# Nanobody replacements at the surface of an anti-sigma factor antagonist

The starting design is a 125-residue nanobody set against a largely helical face of an anti-sigma factor antagonist from *Cellulomonas*. All structures and binding effects described here are computed, with none measured. Numbering is sequential along each chain, not by an antibody scheme.

Target: MTAQRTTSFTQAVHDRAVVVHAHGELDVSGAPAFRQALQDAVAAGRPQVVVDLAEVTFLDSAGLSVVFGAQRMLPVSQSMVLANVPERMRRMLRLAAVESVVEVHGPGDPQPWLDGS

Starting nanobody: QVQLVESGGGSVQAGGSLRLSCAASGKTSSINVFGWFRQAPGKEREGVAALITLFDYPYYADSVKGRFTVSLDNAKNTVYLQMNSLKPEDTALYYCAARDVDSESRRGFSKFDYWGQGTQVTVSA

Co-folded model of the target and the binder:
């Protein structure tokens, strides 16, 4: 039996942001854990919720639905950022109009949300 | 390269319903967002609803949430705005708009590449 690759999430809390480090596949199987990770990040109460996609290997409509759902439920005092978005995902994010509702950054872009941790 | 033609406007009494249609033609396969806007006399144009086409995912202005529904019929390339429980404050010229996936992205749903001519909705008390 081949070991099943699992989606995982870790959280880093900073002064003005909570960073959710996503790993693996953000699809139907990973969606419940992703949703929980974003709920926990929102509950930490920082102005920004940052979703770090550097180690994400696959993202589809199920994963994007989690992002849209979390953004829709954000308190007015918070905003959402997708960080370290791999280039291979940029076209799908553009087709889904993600930049209309969340800030999107590529690898190597400035990360001002880490200042003043 | 994309033309948008609205229809379905008219006059109705408060509490009534109307359904607006927006027929899209031309190179519609690259459209990633449709929007509905309105402009009342003497006011700035405001967004009413937006629909992300890839996932059929809607956004609404707070003033219309729960009363208006945006939808897309892909086979007809037609976007609808179902307006229920209409109020006199909903009186405006309503515009359909579309955004090309290749246009410069912006936060929010305020910038669109293609616009219809508008259809008048009048709600009497």
């Amino acid at each position: 039996m081949t070991a099943q690759r699992t989606t995982s999430f870790t959280q880093a809390v900073h002064d003005r942001a909570v960073v959710v480090h996503a790993h693996g596949e953000l699809d139907v199987s990973g969606a419940p854990a992703f949703r929980q990770a974003l709920q926990d990040a929102v509950a930490a109460g920082r102005p920004q919720v940052v979703v770090d996609l550097a180690e994400v290997t696959f993202l589809d409509s199920a994963g994007l639905s989690v992002v849209f759902g979390a953004q829709r439920m954000l308190p007015v005092s918070q905003s959402m950022v997708l960080a370290n978005v791999p280039e291979r995902m940029r076209r799908m994010l553009r087709l889904a109009a993600v930049e209309s509702v969340v800030e999107v950054h590529g690898p190597g872009d400035p990360q001002p949300w880490l200042d003043g941790s | 390269q994309v033309q948008l033609v609205e229809s379905g406007g008219g006059s109705v009494q408060a509490g009534g319903s109307l359904r607006l249609s927006c027929a899209a033609s031309g190179k519609t396969s690259s459209i990633n967002v449709f929007g509905w806007f309105r402009q009342a006399p003497g006011k700035e144009r405001e967004g009413v609803a937006a629909l992300i086409t890839l996932f059929d995912y809607p956004y609404y202005a707070d003033s219309v949430k729960g009363r208006f529904t945006v939808s897309l019929d892909n086979a007809k390339n037609t976007v609808y705005l179902q307006m229920n429980s209409l109020k006199p404050e909903d009186t405006a010229l309503y515009y359909c708009a579309a955004r090309d996936v290749d246009s410069e992205s912006r936060r929010g749903f305020s910038k669109f590449d293609y616009w219809g001519q508008g259809t008048q909705v009048t709600v009497s008390a």

In CDR2, Ile52, Leu54, Phe55 and Tyr57 cover a mostly hydrophobic patch around target Leu64, Phe68, Leu95 and Ala96, while Tyr59 meets target Val101. CDR1 Asn32 hydrogen-bonds to the backbone of target Arg94. CDR3 lies alongside, with Arg99 and the Gly108 backbone hydrogen-bonded to target Ser100.

Each candidate is compared with the parent sequence, the best design up to that point. Replacements are always in the nanobody.

## 1. V101A+S105P

In CDR3, Val101 rests against target Arg94 and Leu95, and Ser105 grazes target Arg94 and Glu99. Predicted affinity increases, and the candidate becomes the parent sequence. Ala101 keeps only the Leu95 contact, Pro105 packs against Arg94 and Glu99, and nanobody Arg107 reaches target Val101. Proline may stiffen the loop, but either replacement could account for the gain.

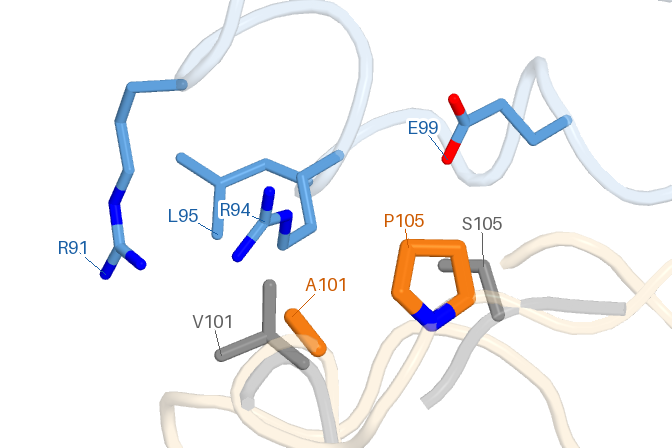
V101A+S105P near target Arg91, Arg94, Leu95 and Glu99, with old side chains gray, new ones orange and target residues blue. In every panel, a dashed line is a polar contact in that particular model; the description keeps to bonds found in a majority of the models.

## 2. R99K

Arg99 in CDR3 hydrogen-bonds to target Ser100. Replacing it brings a large predicted loss, and no reliable binding pose emerges. Lysine preserves the charge, so arginine's reach or its flat array of hydrogen-bond donors probably matters.

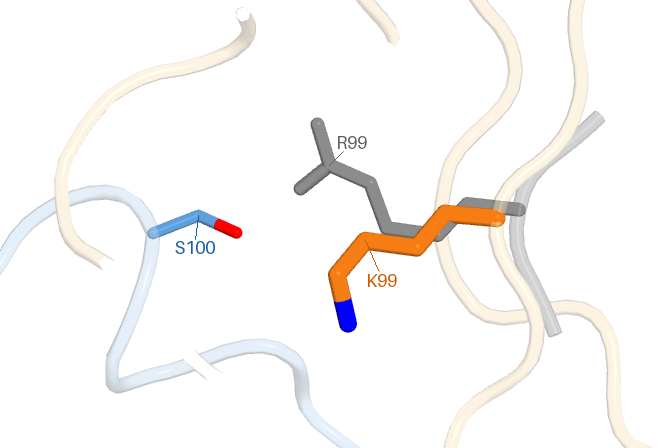
R99K beside target Ser100.

## 3. I52A+R99V

Ile52 contacts target Phe68 and Ala97, and Arg99 bonds to target Ser100. Predicted affinity decreases sharply, leaving the pose uncertain. Alanine would cover less hydrophobic surface and valine has no side-chain hydrogen-bond donor, so either could be responsible.

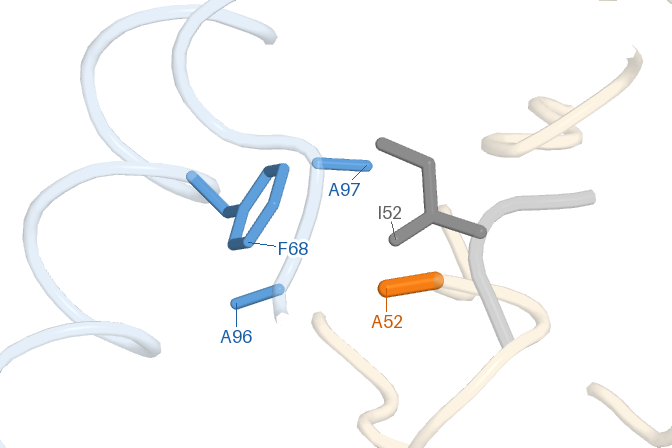
I52A with target Phe68, Ala96 and Ala97.

## 4. P105K

Pro105 sits against target Arg94 and Glu99. Lysine here gives a large predicted loss, with no dependable pose. Although it could pair with Glu99, a long, positive side chain may be crowded or repelled by Arg94.

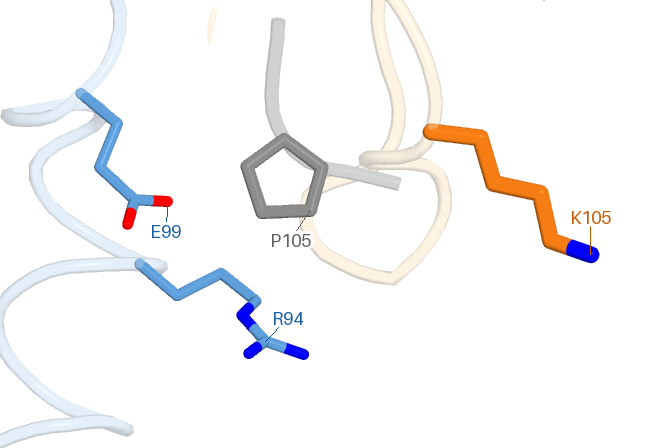
P105K laid onto the parent's pose, near target Arg94 and Glu99.

## 5. Y57D+P105K+R106S

Tyr57 lies on target Phe68 and Arg72, Pro105 meets target Arg94 and Glu99, and Arg106 brushes target Glu99 and Ser100. Predicted affinity decreases steeply, and the nanobody cannot be placed with confidence. Aspartate seems a poor partner for Phe68, but P105K alone causes a large predicted loss, so the other replacements cannot be judged.

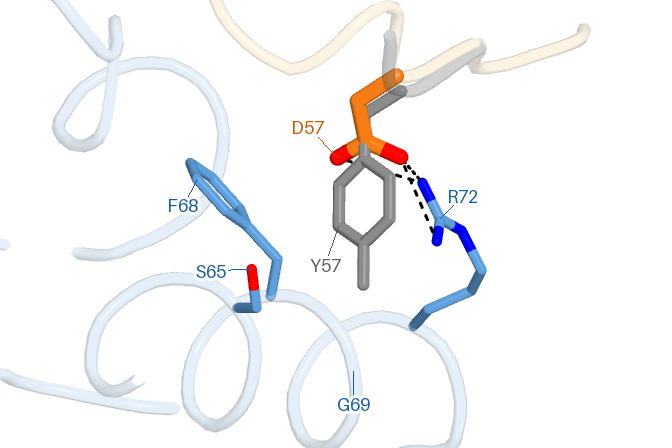
Y57D with target Ser65, Phe68, Gly69 and Arg72.

## 6. F55W

Phe55 nestles among target Ser61, Leu64, Phe68 and Ala96. The result is a predicted loss. Tryptophan touches Ser65 but gives up Ala96, and the backbone of nanobody Pro58 loses its hydrogen bond to target Arg72. The larger ring may displace CDR2.

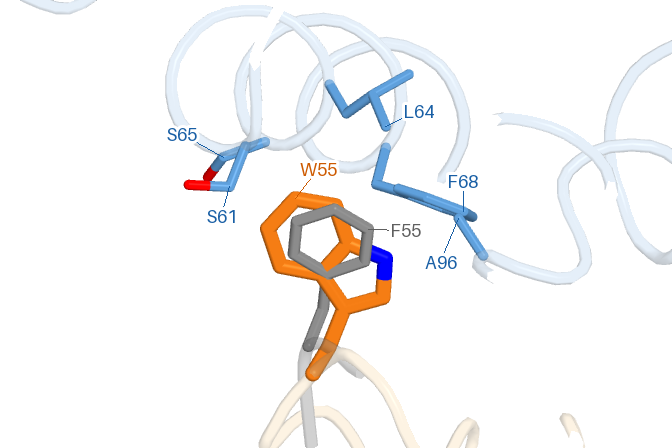
F55W among target Ser61, Leu64, Ser65, Phe68 and Ala96.

## 7. D102N

Asp102 in CDR3 forms a salt bridge with target Arg91. With asparagine, predicted affinity increases, and the replacement is carried forward.

Asn102 has no persistent target contact. Nanobody Ile52 and Tyr57 now reach target Val101, and Tyr57 also meets target Gln71. The Pro58 hydrogen bond disappears, as do contacts from nanobody Arg107 to target Val101 and from nanobody Phe109 to target Ser100. Exposed salt bridges often contribute little, and releasing this one may let CDR2 settle more closely.

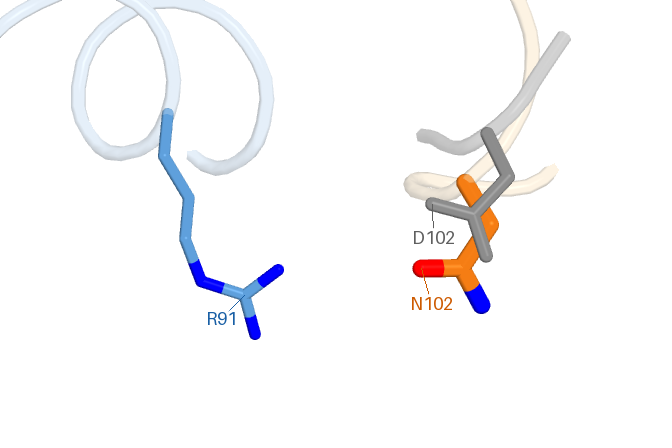
D102N beside target Arg91.

## 8. Y59H

Tyr59 in the parent sequence leans on target Ser100 and Val101. A large predicted loss follows its replacement. Histidine makes no lasting target contact, probably because its shorter, more polar ring cannot cover the same surface.

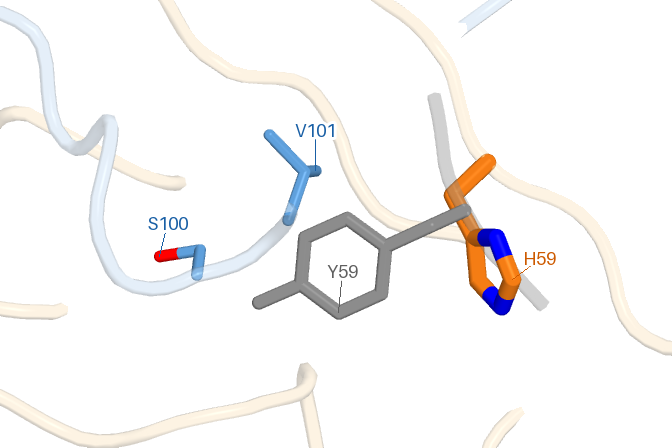
Y59H near target Ser100 and Val101.

## 9. F55L

Phe55 now touches target Ser61, Leu64, Ser65, Phe68 and Ala96. Predicted affinity decreases. Leucine misses Ser65 and Ala96. Nanobody Asn32, Ile52 and Leu54 gain contacts around target Leu95 and Ala96, but the Ile52 and Tyr57 contacts gained with D102N vanish. Both leucine and tryptophan lose Ala96, suggesting that phenylalanine's shape matters beyond its hydrophobicity.

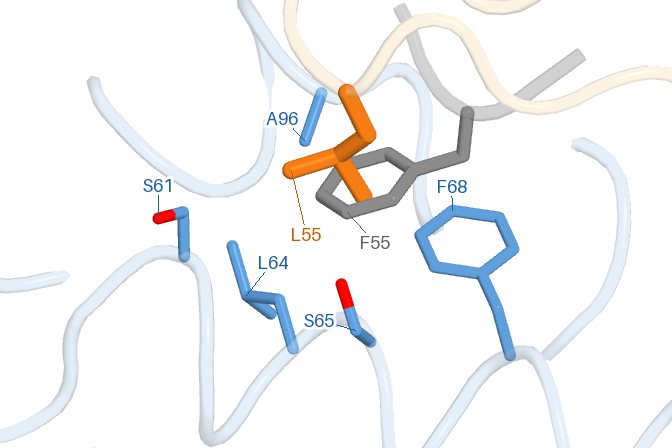
F55L among target Ser61, Leu64, Ser65, Phe68 and Ala96.

## 10. L54V+P105N

Leu54 contacts target Ala96, while Pro105 contacts target Arg94 and Glu99. The pair produces a large predicted loss and no well-defined pose. Valine may be too short and asparagine may loosen CDR3, but their effects cannot be separated.

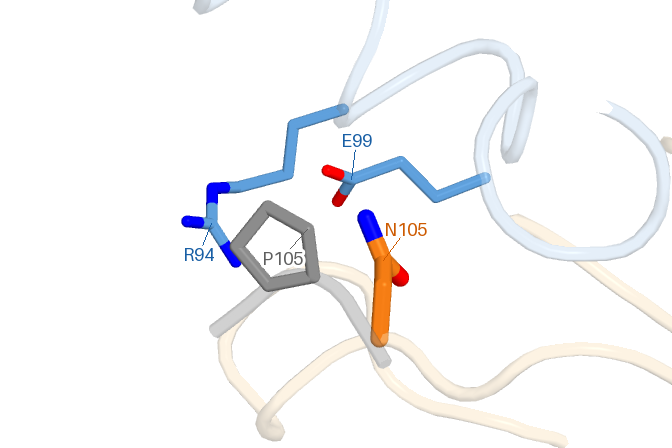
P105N near target Arg94 and Glu99.

## 11. D56I+P58E

Asp56 and Pro58 in CDR2 only skim target Arg72. Predicted affinity decreases greatly. Neither new residue holds a target contact. Nanobody Leu54 gains target Leu95, while Phe55 loses target Ser65 and Tyr57 loses target Gln71. These small shifts hardly explain so large a change; the original pair may help shape the loop.

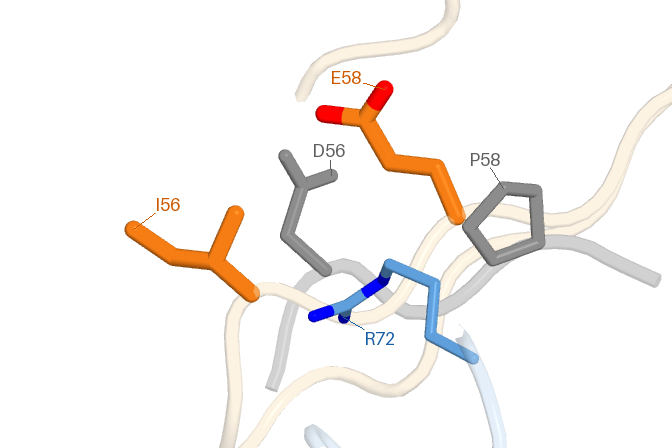
D56I+P58E beside target Arg72.

## 12. P105R

Arginine replaces the proline lying against target Arg94 and Glu99. The predicted loss is large, and the pose is unresolved. As with lysine, a long, positive side chain appears ill suited to the space beside Arg94.

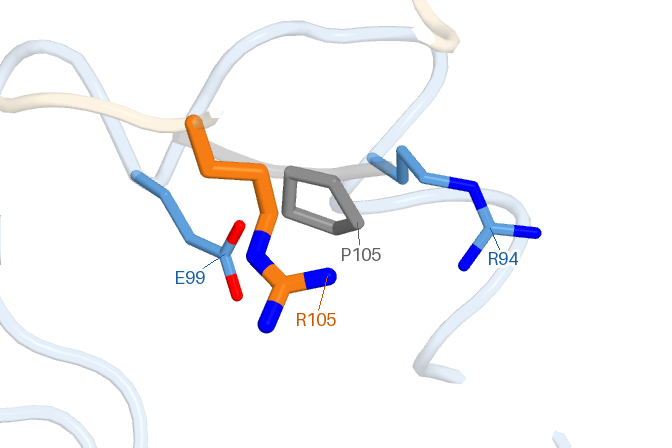
P105R near target Arg94 and Glu99.

## 13. P105A+G108L

Pro105 packs against target Arg94 and Glu99, and Gly108 shares a backbone hydrogen bond with target Ser100. Predicted affinity decreases. Ala105 only grazes Glu99 and Ser100, while Leu108 preserves the hydrogen bond.

Nanobody Arg106 gains a salt bridge to target Glu99, and Tyr59 reaches target Arg72. However, nanobody Asn32, Ile52 and Tyr57 lose target Ala97, Val101 and Gln71, respectively. The lost packing may outweigh the new contacts, though neither replacement is isolated.

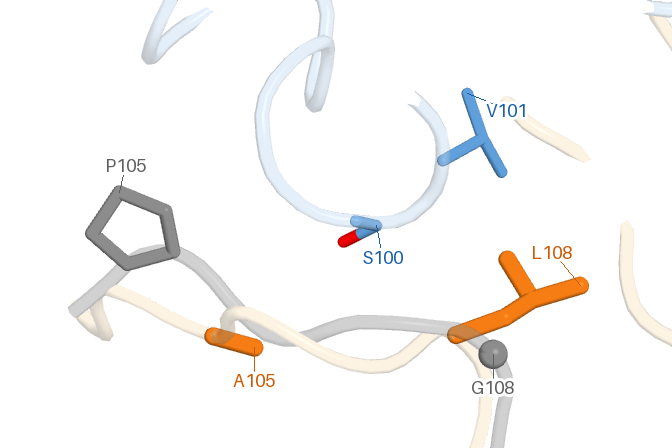
P105A+G108L with target Ser100 and Val101, the parent laid onto the candidate's pose.

## 14. S103D+P105R

Ser103 lightly touches target Arg94, and Pro105 rests on Arg94 and Glu99. There is a large predicted loss, without a trustworthy pose. Aspartate could in principle pair with Arg94, but it does not rescue P105R.

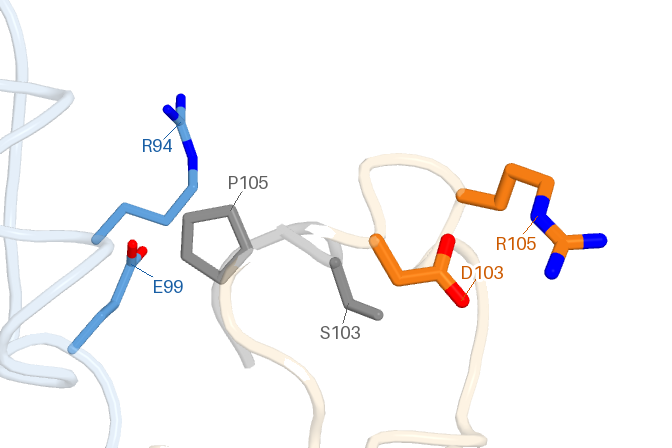
S103D+P105R laid onto the parent's pose, near target Arg94 and Glu99.

## 15. S103G+E104P+R107K

In CDR3, Ser103 brushes target Arg94, Glu104 has no stable contact, and Arg107 skims target Glu99, Ser100 and Glu103. The three replacements yield a predicted gain and enter the parent sequence.

Gly103 and Lys107 remain peripheral, Pro104 stays clear of the target, and Pro105 loses its packing against target Arg94. Contacts do not explain the gain. Glycine followed by two prolines may favor a suitable loop shape, but no single replacement can be credited.

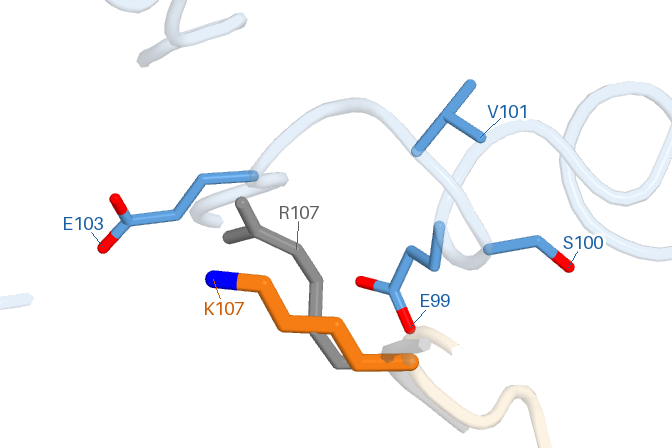
R107K near target Glu99, Ser100, Val101 and Glu103.

## 16. I52Y+N102D+G108S

Ile52 packs against target Phe68, Ala97 and Val101, Asn102 has no steady partner, and Gly108 bonds to the backbone of target Ser100. Predicted affinity decreases sharply, and no convincing pose is found. Tyrosine may overfill the space at position 52, although the restored aspartate, less favorable earlier, or the serine could contribute.

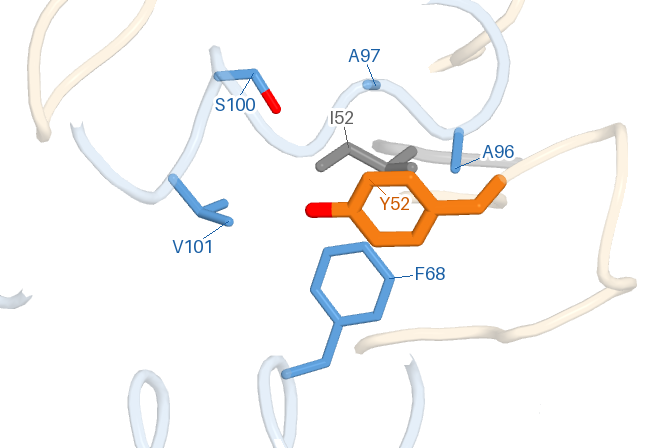
I52Y with target Phe68, Ala96, Ala97, Ser100 and Val101.

## What the predictions favor

Candidate 15 is the best overall, carrying V101A+D102N+S103G+E104P+S105P+R107K, all in CDR3. It shows a large predicted gain over the start and a confidently modelled interface.

Final nanobody: QVQLVESGGGSVQAGGSLRLSCAASGKTSSINVFGWFRQAPGKEREGVAALITLFDYPYYADSVKGRFTVSLDNAKNTVYLQMNSLKPEDTALYYCAARDANGPPRKGFSKFDYWGQGTQVTVSA

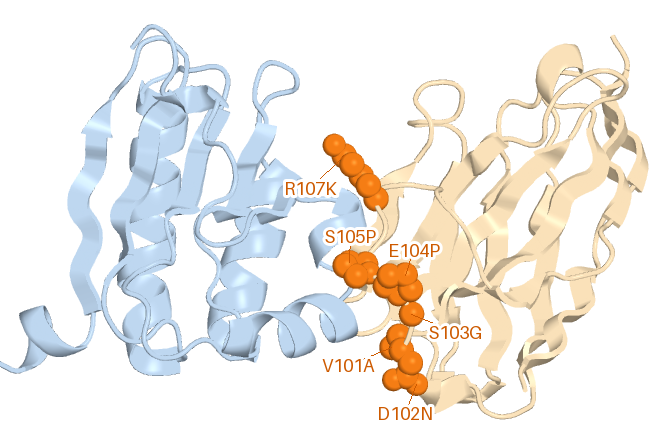
The final complex, with the target pale blue, the nanobody pale orange and side chains that differ from the start as orange spheres.

The predictions favor closely fitted hydrophobic side chains over target Leu64, Phe68, Ala96, Ala97 and Val101. In the nanobody, phenylalanine is preferred to leucine or tryptophan at 55, and tyrosine to histidine at 59. Ile52, Leu54 and Tyr57 complete this surface, although they are varied only in combinations.

Target Ser100 anchors CDR3 through hydrogen bonds to nanobody Arg99 and the backbones of Arg106 and Gly108, while nanobody Asn32 bonds to the backbone of target Arg94. The favored CDR3 has compact Ala101 against target Leu95, Pro105 against target Glu99, and neutral asparagine at 102, despite the salt bridge available to aspartate.

The predictions argue against lysine at nanobody position 99, lysine or arginine at 105, and replacing Asp56 and Pro58 together with isoleucine and glutamate.